A phenylalanine set in a loop, next to a proline and a lysine, marks the site on the natural killer cell antigen CD94 that this 86-residue minibinder was modelled against. From there the site extends across a strand to another loop rich in leucine and proline. All structures and changes in binding described here came from computation, and none was checked by experiment.

Target sequence: MKKRRKLLPVSDCCSCQEKWIGYQCNCYFISDERKTWEESSQLCASHNSSLLQLQNSDELVFMNTNPKFYWMGLSSAKECAAWLWEDGSALSQNLLPLLPTPSPGYCIAYSPRKVTTSELCGIKNHYMCKQRPI

Starting binder: GSFKEEELEELEKELRKIAEEVAKKYGVKIVPPEEGPEYPAIRIDDDSALQWGVKAKSREVFDEFHKELREKFMERIKEFRKRISQ

Backbone model:
């Protein structure tokens, strides 16, 4: 009985779950569904991931033909006027230019074309998760 | 959904008129996006946002302008969707 064998190329950091997009040692999930920011955060967490947190301003240029806006892991802090990542770290001054003043209840949606918008966190929007490859 | 190109062109004309009226009310200057220093981007559908450069006398004036602009845009976009779906 003959078994089919497929030789897979060995890569140091390019192994992603089915339906996730691998790029430069990261895996990205692009939702087809629209969810609130909080729901999106929980859905990313259920896949051992988090909402997109950019490492640099060029991170998503490889998909810049995609015009859509996705929830990213940036939301307005409850106690002060600051945009915060899900891990509680502050937004770097040079990472995302010219965001509006943070207001309670607002979250950030990001397009791979380097456009950001501030939206009420309770609206339903597509979302993007990010994780390191397994 | 997303608007078709022809629909976006027509909607943009309507939204530009609103932006000019609100800018006049608050004494702000709308400039090309490259000129900043304020870059309001207002979402219109899943795929599109309109972005301008804005010069305002203060951050407070910009914030008031932006709040009213967003409200009027949302109203007009909703009305426009009803028109093209009928």
């Amino acid at each position: 009985m003959k078994k089919r064998r497929k030789l897979l190329p060995v890569s140091d950091c390019c192994s992603c779950q089915e339906k996730w997009i691998g790029y430069q040692c990261n895996c990205y999930f692009i939702s087809d569904e629209r969810k609130t920011w909080e729901e999106s955060s929980q859905l990313c967490a259920s896949h051992n991931s988090s909402l997109l947190q950019l490492q640099n301003s060029d991170e998503l240029v490889f998909m810049n033909t995609n015009p859509k806006f996705y929830w990213m892991g940036l939301s307005s802090a409850k106690e002060c006027a600051a945009w915060l990542w899900e891990d509680g770290s502050a937004l770097s001054q040079n990472l995302l230019p010219l965001l509006p003043t943070p207001s309670p209840g607002y979250c950030i949606a990001y397009s791979p074309r380097k456009v950001t918008t501030s939206e009420l966190c309770g609206i339903k929007n597509h979302y993007m998760c990010k994780q390191r490859p397994i | 959904g997303s608007f078709k190109e022809e629909e976006l062109e027509e909607l943009e004309k309507e939204l530009r008129k609103i932006a000019e009226e609100v800018a006049k009310k608050y004494g702000v200057k709308i400039v090309p996006p490259e000129e900043g220093p304020e870059y309001p981007a207002i979402r219109i559908d899943d795929d599109s946002a309109l972005q301008w450069g804005v010069k305002a006398k203060s951050r407070e004036v910009f914030d008031e302008f932006h709040k009213e602009l967003r409200e009027k845009f949302m109203e007009r976009i909703k009305e426009f969707r009803k028109r093209i779906s009928q």

At the start, binder R43 and A49 rested against that phenylalanine, target F69. Binder D46 and D47 formed salt bridges with target R34 and K68, respectively, and binder R70 hydrogen-bonded to the backbone of target S118. Each step was compared with the parent sequence, meaning the best design up to that point.

Step 1 applied R43E, and predicted binding fell sharply. From the binder's second strand, the arginine had lain against target F69, T117 and E119 and hydrogen-bonded to N125. The variant could not be placed with confidence. Glutamate is shorter and would bring a negative charge near target E119, which may explain the loss.

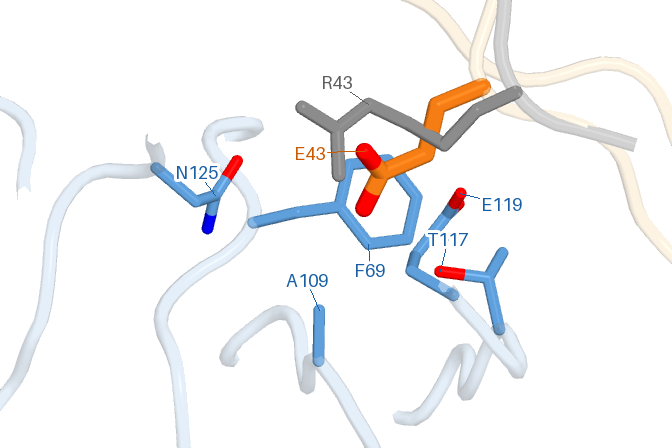
R43E laid onto the earlier pose near target F69, T117, E119 and N125, with the old side chain gray, the new one orange and target residues blue. Only one of the repeated predictions is pictured each time, with dashes for its possible hydrogen bonds; the text follows the consensus of the predictions, so the two can differ.

Step 2 tried A41L, and the computed verdict was a much poorer binder. The alanine, also on the second strand, had only grazed target V115, T116 and T117, and leucine gave no reliable pose. There was probably too little room for a larger side chain against the target strand.

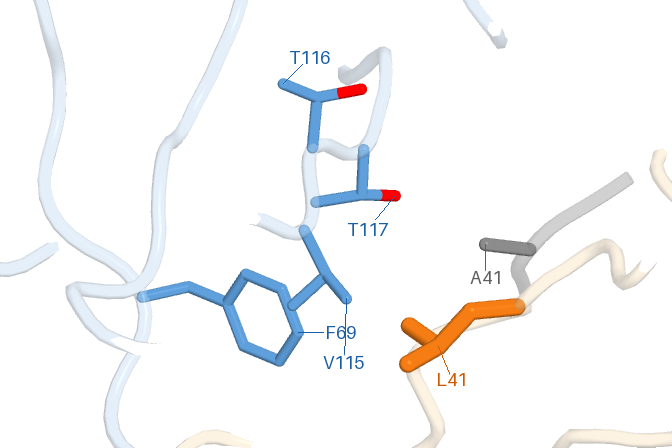
A41L beside target F69, V115, T116 and T117.

Step 3 combined P37F and R43Q, and predicted binding was impaired. The loop proline had made no lasting contact, whereas R43 had engaged target F69, T117, E119 and N125. No dependable pose emerged. Losing the arginine was the likelier cause, though the edits were not separated.

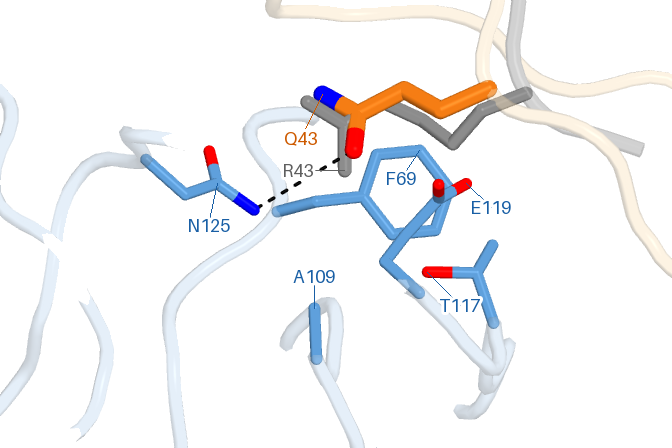
R43Q near target F69, T117, E119 and N125.

With R59G in place at step 4, modelled binding was about the same as for the parent sequence, which was kept. This arginine on the second helix had only brushed target L99, P100 and T101, so glycine apparently had little to lose in this pose.

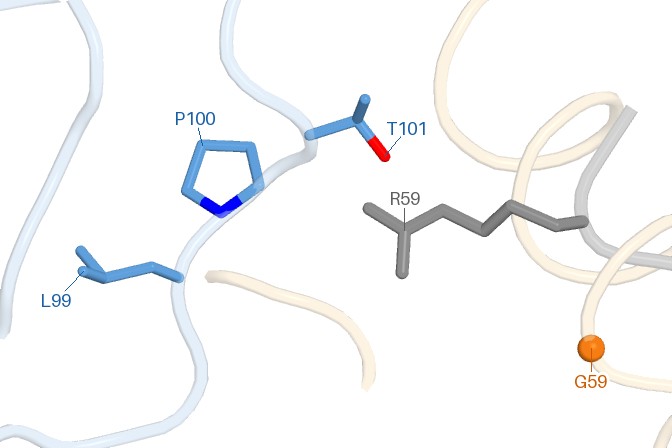
R59G near target L99, P100 and T101.

Step 5 brought E38D, P40Q, D47L and F62L, and according to the prediction the variant bound better, making it the new parent sequence. Binder L47 traded the salt bridge with target K68 for packing against it and kept P67. Binder D38 just reached target T101, while positions 40 and 62 remained out of steady contact. The pose shifted, settling binder Y39 onto target L99 and P100 but bringing binder R43 near the like-charged target R34. The added nonpolar contact may have helped, but no single edit could be credited.

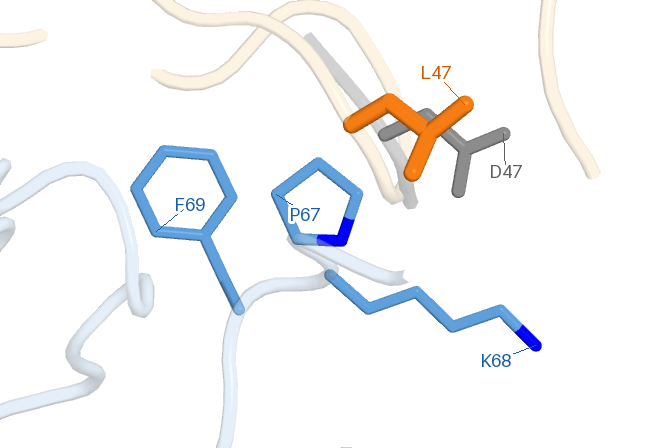
D47L beside target P67, K68 and F69.

In step 6, the D46N and Q51N variant was predicted to engage the target less strongly than the parent sequence. Neutral N46 kept the backbone hydrogen bond with target F69 but lost the salt bridge to R34. On the third strand, N51 gave up a faint touch on target L98. The missing salt bridge plausibly mattered more, even though binder R43 no longer sat close to target R34.

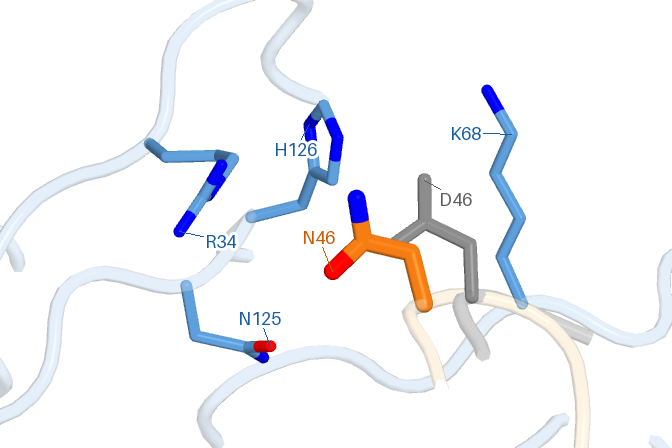
D46N near target R34, K68, N125 and H126.

When D45Y was applied in step 7, expected binding dropped steeply. The aspartate, late in the second strand, had made only glancing contact with target F69, and the tyrosine variant had no trustworthy pose. The contacts did not explain so large an effect.

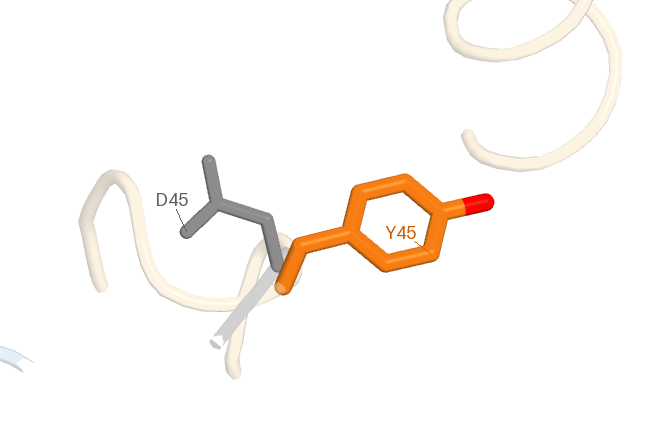
D45Y, with no target residue close enough to be drawn.

For L62Y, step 8, the computed verdict was an improved binder, and the edit was carried forward. Leucine on the second helix had made no steady contact, but tyrosine reached target T101 and packed against it. That extra reach seemed to outweigh the loss of the backbone hydrogen bond between binder D46 and target F69.

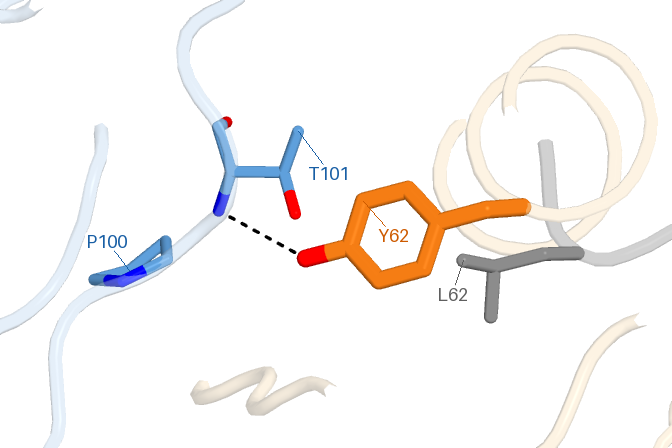
L62Y beside target P100 and T101.

Step 9 introduced R59F, and modelled binding was impaired. By now the arginine hydrogen-bonded to the backbone of target P102. Phenylalanine could not make that bond and only skimmed T101 and P102. A position that had been dispensable in step 4 had apparently become useful in the newer pose.

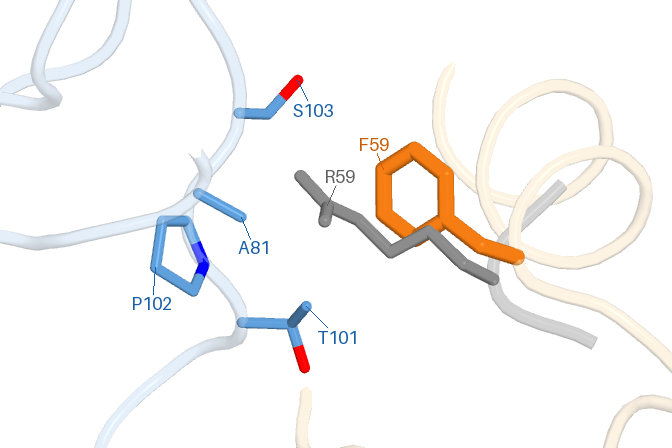
R59F near target A81, T101, P102 and S103.

With A41S and R43F in place at step 10, predicted binding was far weaker than for the parent sequence. Both original residues had packed against target T117, and R43 had also held F69 and N125. The variant's placement was uncertain. An aromatic ring cannot replace arginine's hydrogen bond, but the serine may have contributed too.

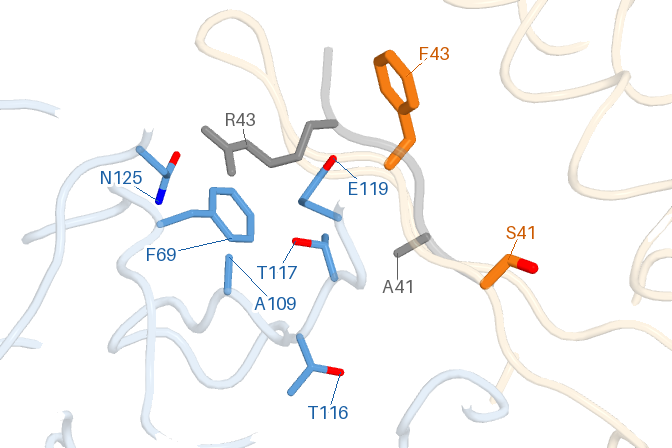
R43F and A41S laid onto the earlier pose near target F69, T116, T117, E119 and N125.

Step 11 paired E34D with L47Y, and the prediction had the variant binding better, so it became the parent sequence. Binder position 34, in a loop, still only grazed target L98. Tyrosine lay against target P67 and K68 as leucine had, and binder D46 regained its backbone bond with target F69. A flat ring suits proline and the hydrocarbon stretch of lysine, although its share of the gain was not isolated.

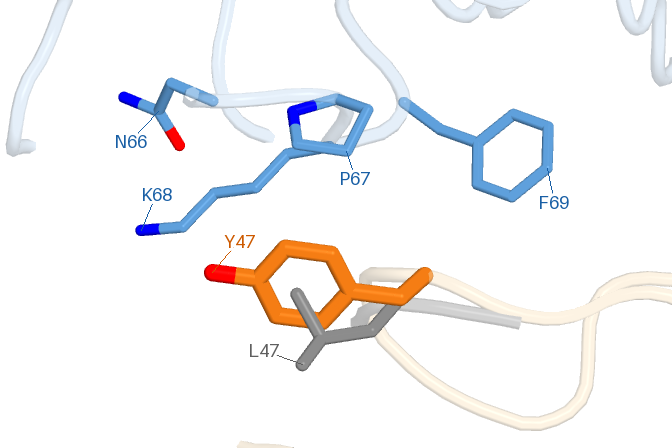
L47Y beside target N66, P67, K68 and F69.

The D38E variant of step 12 was computed to engage the target more strongly, and this return to the starting residue was kept. Both acids packed against target T101 and hydrogen-bonded to it. What changed was a new backbone hydrogen bond between binder A41 and target S118. The longer side chain may have let the binder strand align better while still holding T101.

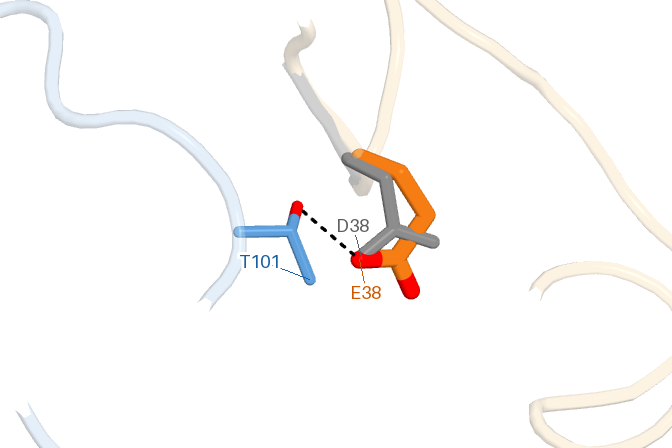
D38E beside target T101.

Applying D46E and Y47D in step 13 sent predicted binding far down. Binder E46 lost target R34 and the F69 backbone, pairing with K68 instead, and D47 formed a salt bridge with the same lysine. Further along, binder Y39 and A41 lost their backbone bonds to target T101 and S118. The new charge pairs seemed a poor exchange for that backbone alignment.

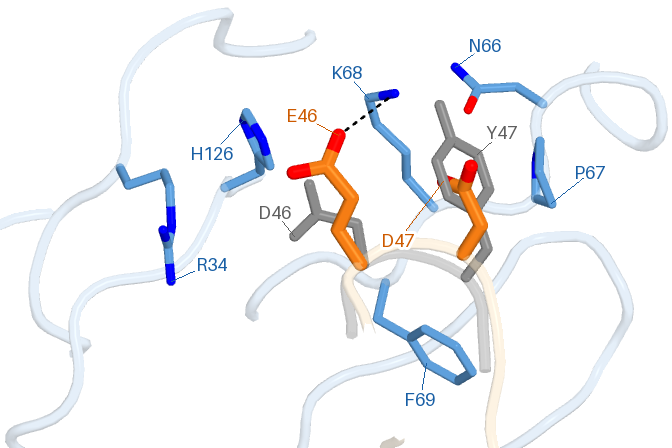
D46E and Y47D near target R34, P67, K68 and F69.

Step 14 combined A41M, D46E, Y47D and R70Y, and the computed verdict was a severely impaired binder. In the parent sequence, R70 on the second helix packed against target Y106, hydrogen-bonded to S118 and formed a salt bridge with E119. The other edits repeated those of step 13 and enlarged position 41. No credible pose resulted, and the cost of R70Y itself could not be judged.

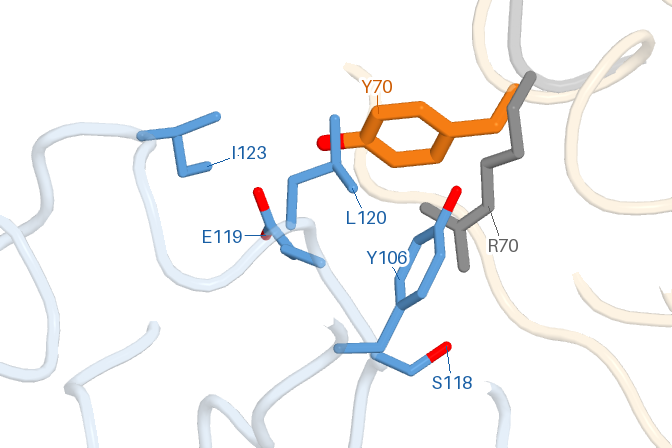
R70Y near target Y106, S118, E119, L120 and I123.

Step 15 made the A49V edit, and predicted binding was impaired. Both residues packed against target F69 from the third strand, and binder A41 even gained a backbone hydrogen bond to target T117. The contacts did not account for the loss, though branched valine may have crowded the ring.

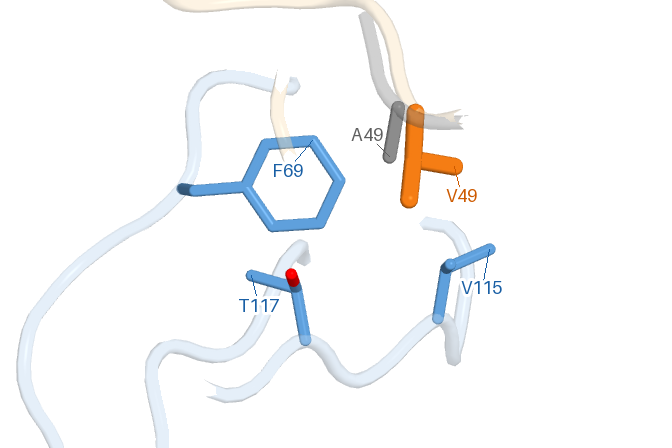
A49V beside target F69, V115 and T117.

With L11I and Y39H in place at step 16, modelled binding was stronger, and both edits were carried forward. Position 11, on the first helix, made no steady target contact. Histidine kept tyrosine's packing against target L98, L99 and P100 and its backbone bonding to T101. Binder R43 was no longer close to target R34, so reduced repulsion may have helped, but neither edit was tested alone.

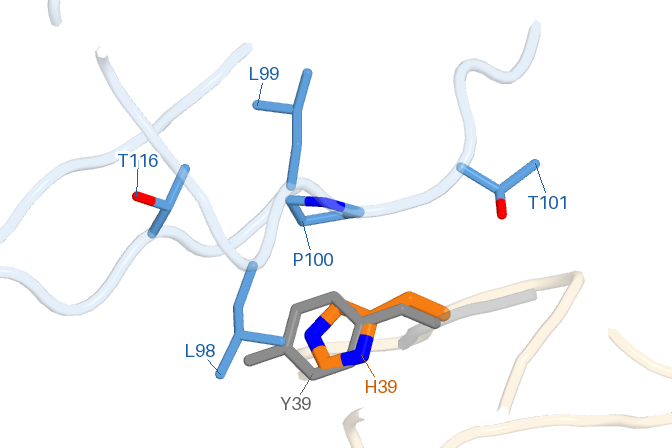
Y39H beside target L98, L99, P100 and T101.

According to the prediction, the Y62S variant of step 17 bound far worse than the parent sequence. Serine fell short of target T101, and hydrogen bonds were lost from binder E38 to T101 and from binder A41 and R70 to target S118. Binder R43 again neared target R34. New contacts from binder H39 to the target L98 backbone and from R43 to target E119 did not compensate. Together with step 8, this suggested that the tyrosine braced the wider interface.

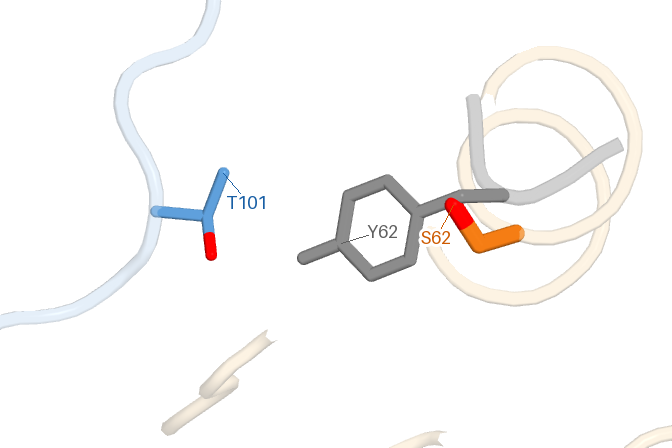
Y62S near target T101.

In step 18, the H39Y and Y47D variant was expected to engage the target less strongly. Position 39 kept the same contacts, while D47 still touched target P67 and swapped packing on K68 for a salt bridge. As in step 13, pairing charges with this lysine brought no overall benefit, although the change at 39 could share responsibility.

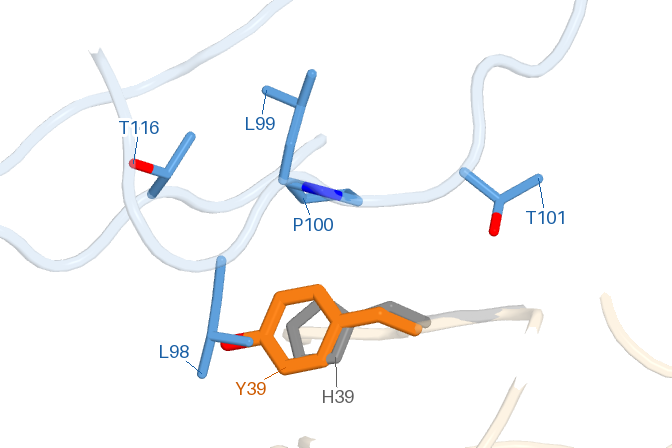
H39Y beside target L98, L99, P100 and T101.

Step 19 applied R70M, and predicted binding went down. Methionine only brushed target Y106 and lost the hydrogen bonds to S118 and the salt bridge to E119. Binder R43 took over E119 but left target T117 and N125 and neared R34, while binder A41 lost its bond to target S118. Pairing with E119 may thus have been how R70 left R43 free for its own partners.

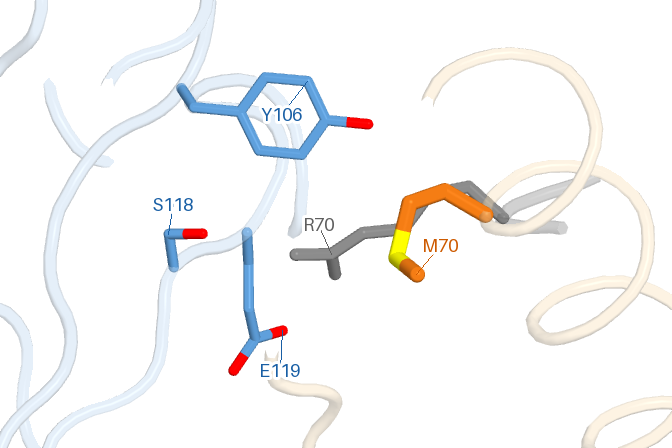
R70M near target Y106, S118 and E119.

The best design was the one from step 16, which was predicted to bind far better than the start and had a confidently modelled interface. Its net edits were L11I, E34D, Y39H, P40Q, D47Y and F62Y.

Final binder: GSFKEEELEEIEKELRKIAEEVAKKYGVKIVPPDEGPEHQAIRIDDYSALQWGVKAKSREVYDEFHKELREKFMERIKEFRKRISQ

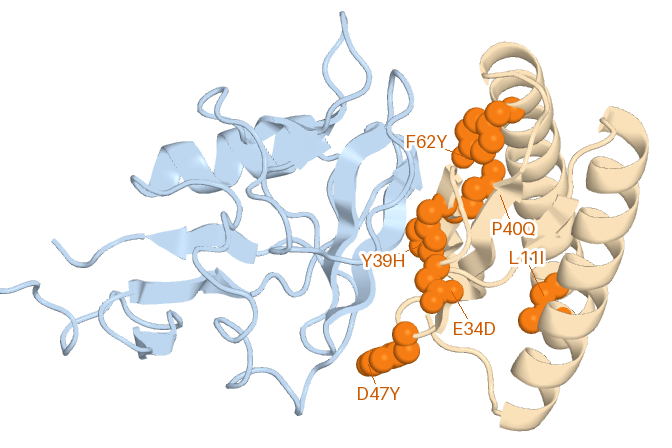
The final complex, with the target pale blue, the binder pale orange and side chains that differ from the start shown as orange spheres.

Overall, the predictions favored a binder whose second strand made backbone hydrogen bonds with target T101 and S118. Along that strand they favored glutamate at 38 for target T101, a ring at 39 against L98 to P100, a small alanine at 41 against T117, and arginine at 43 for F69 and N125. Around target F69, the favored designs had aspartate at 46 for R34, tyrosine at 47 over P67 and K68, and alanine at 49. On the second helix they had arginine at 59 for the target P102 backbone, tyrosine at 62 against T101, histidine at 66 against Y106 (never varied), and arginine at 70 for S118 and E119. The predictions argued against added bulk at 41, 45 or 49, a small residue at 62, and replacing R43 or R70. With less certainty, because the edits came in combinations, they also argued against altering D46 or giving up packing at 47 for a salt bridge.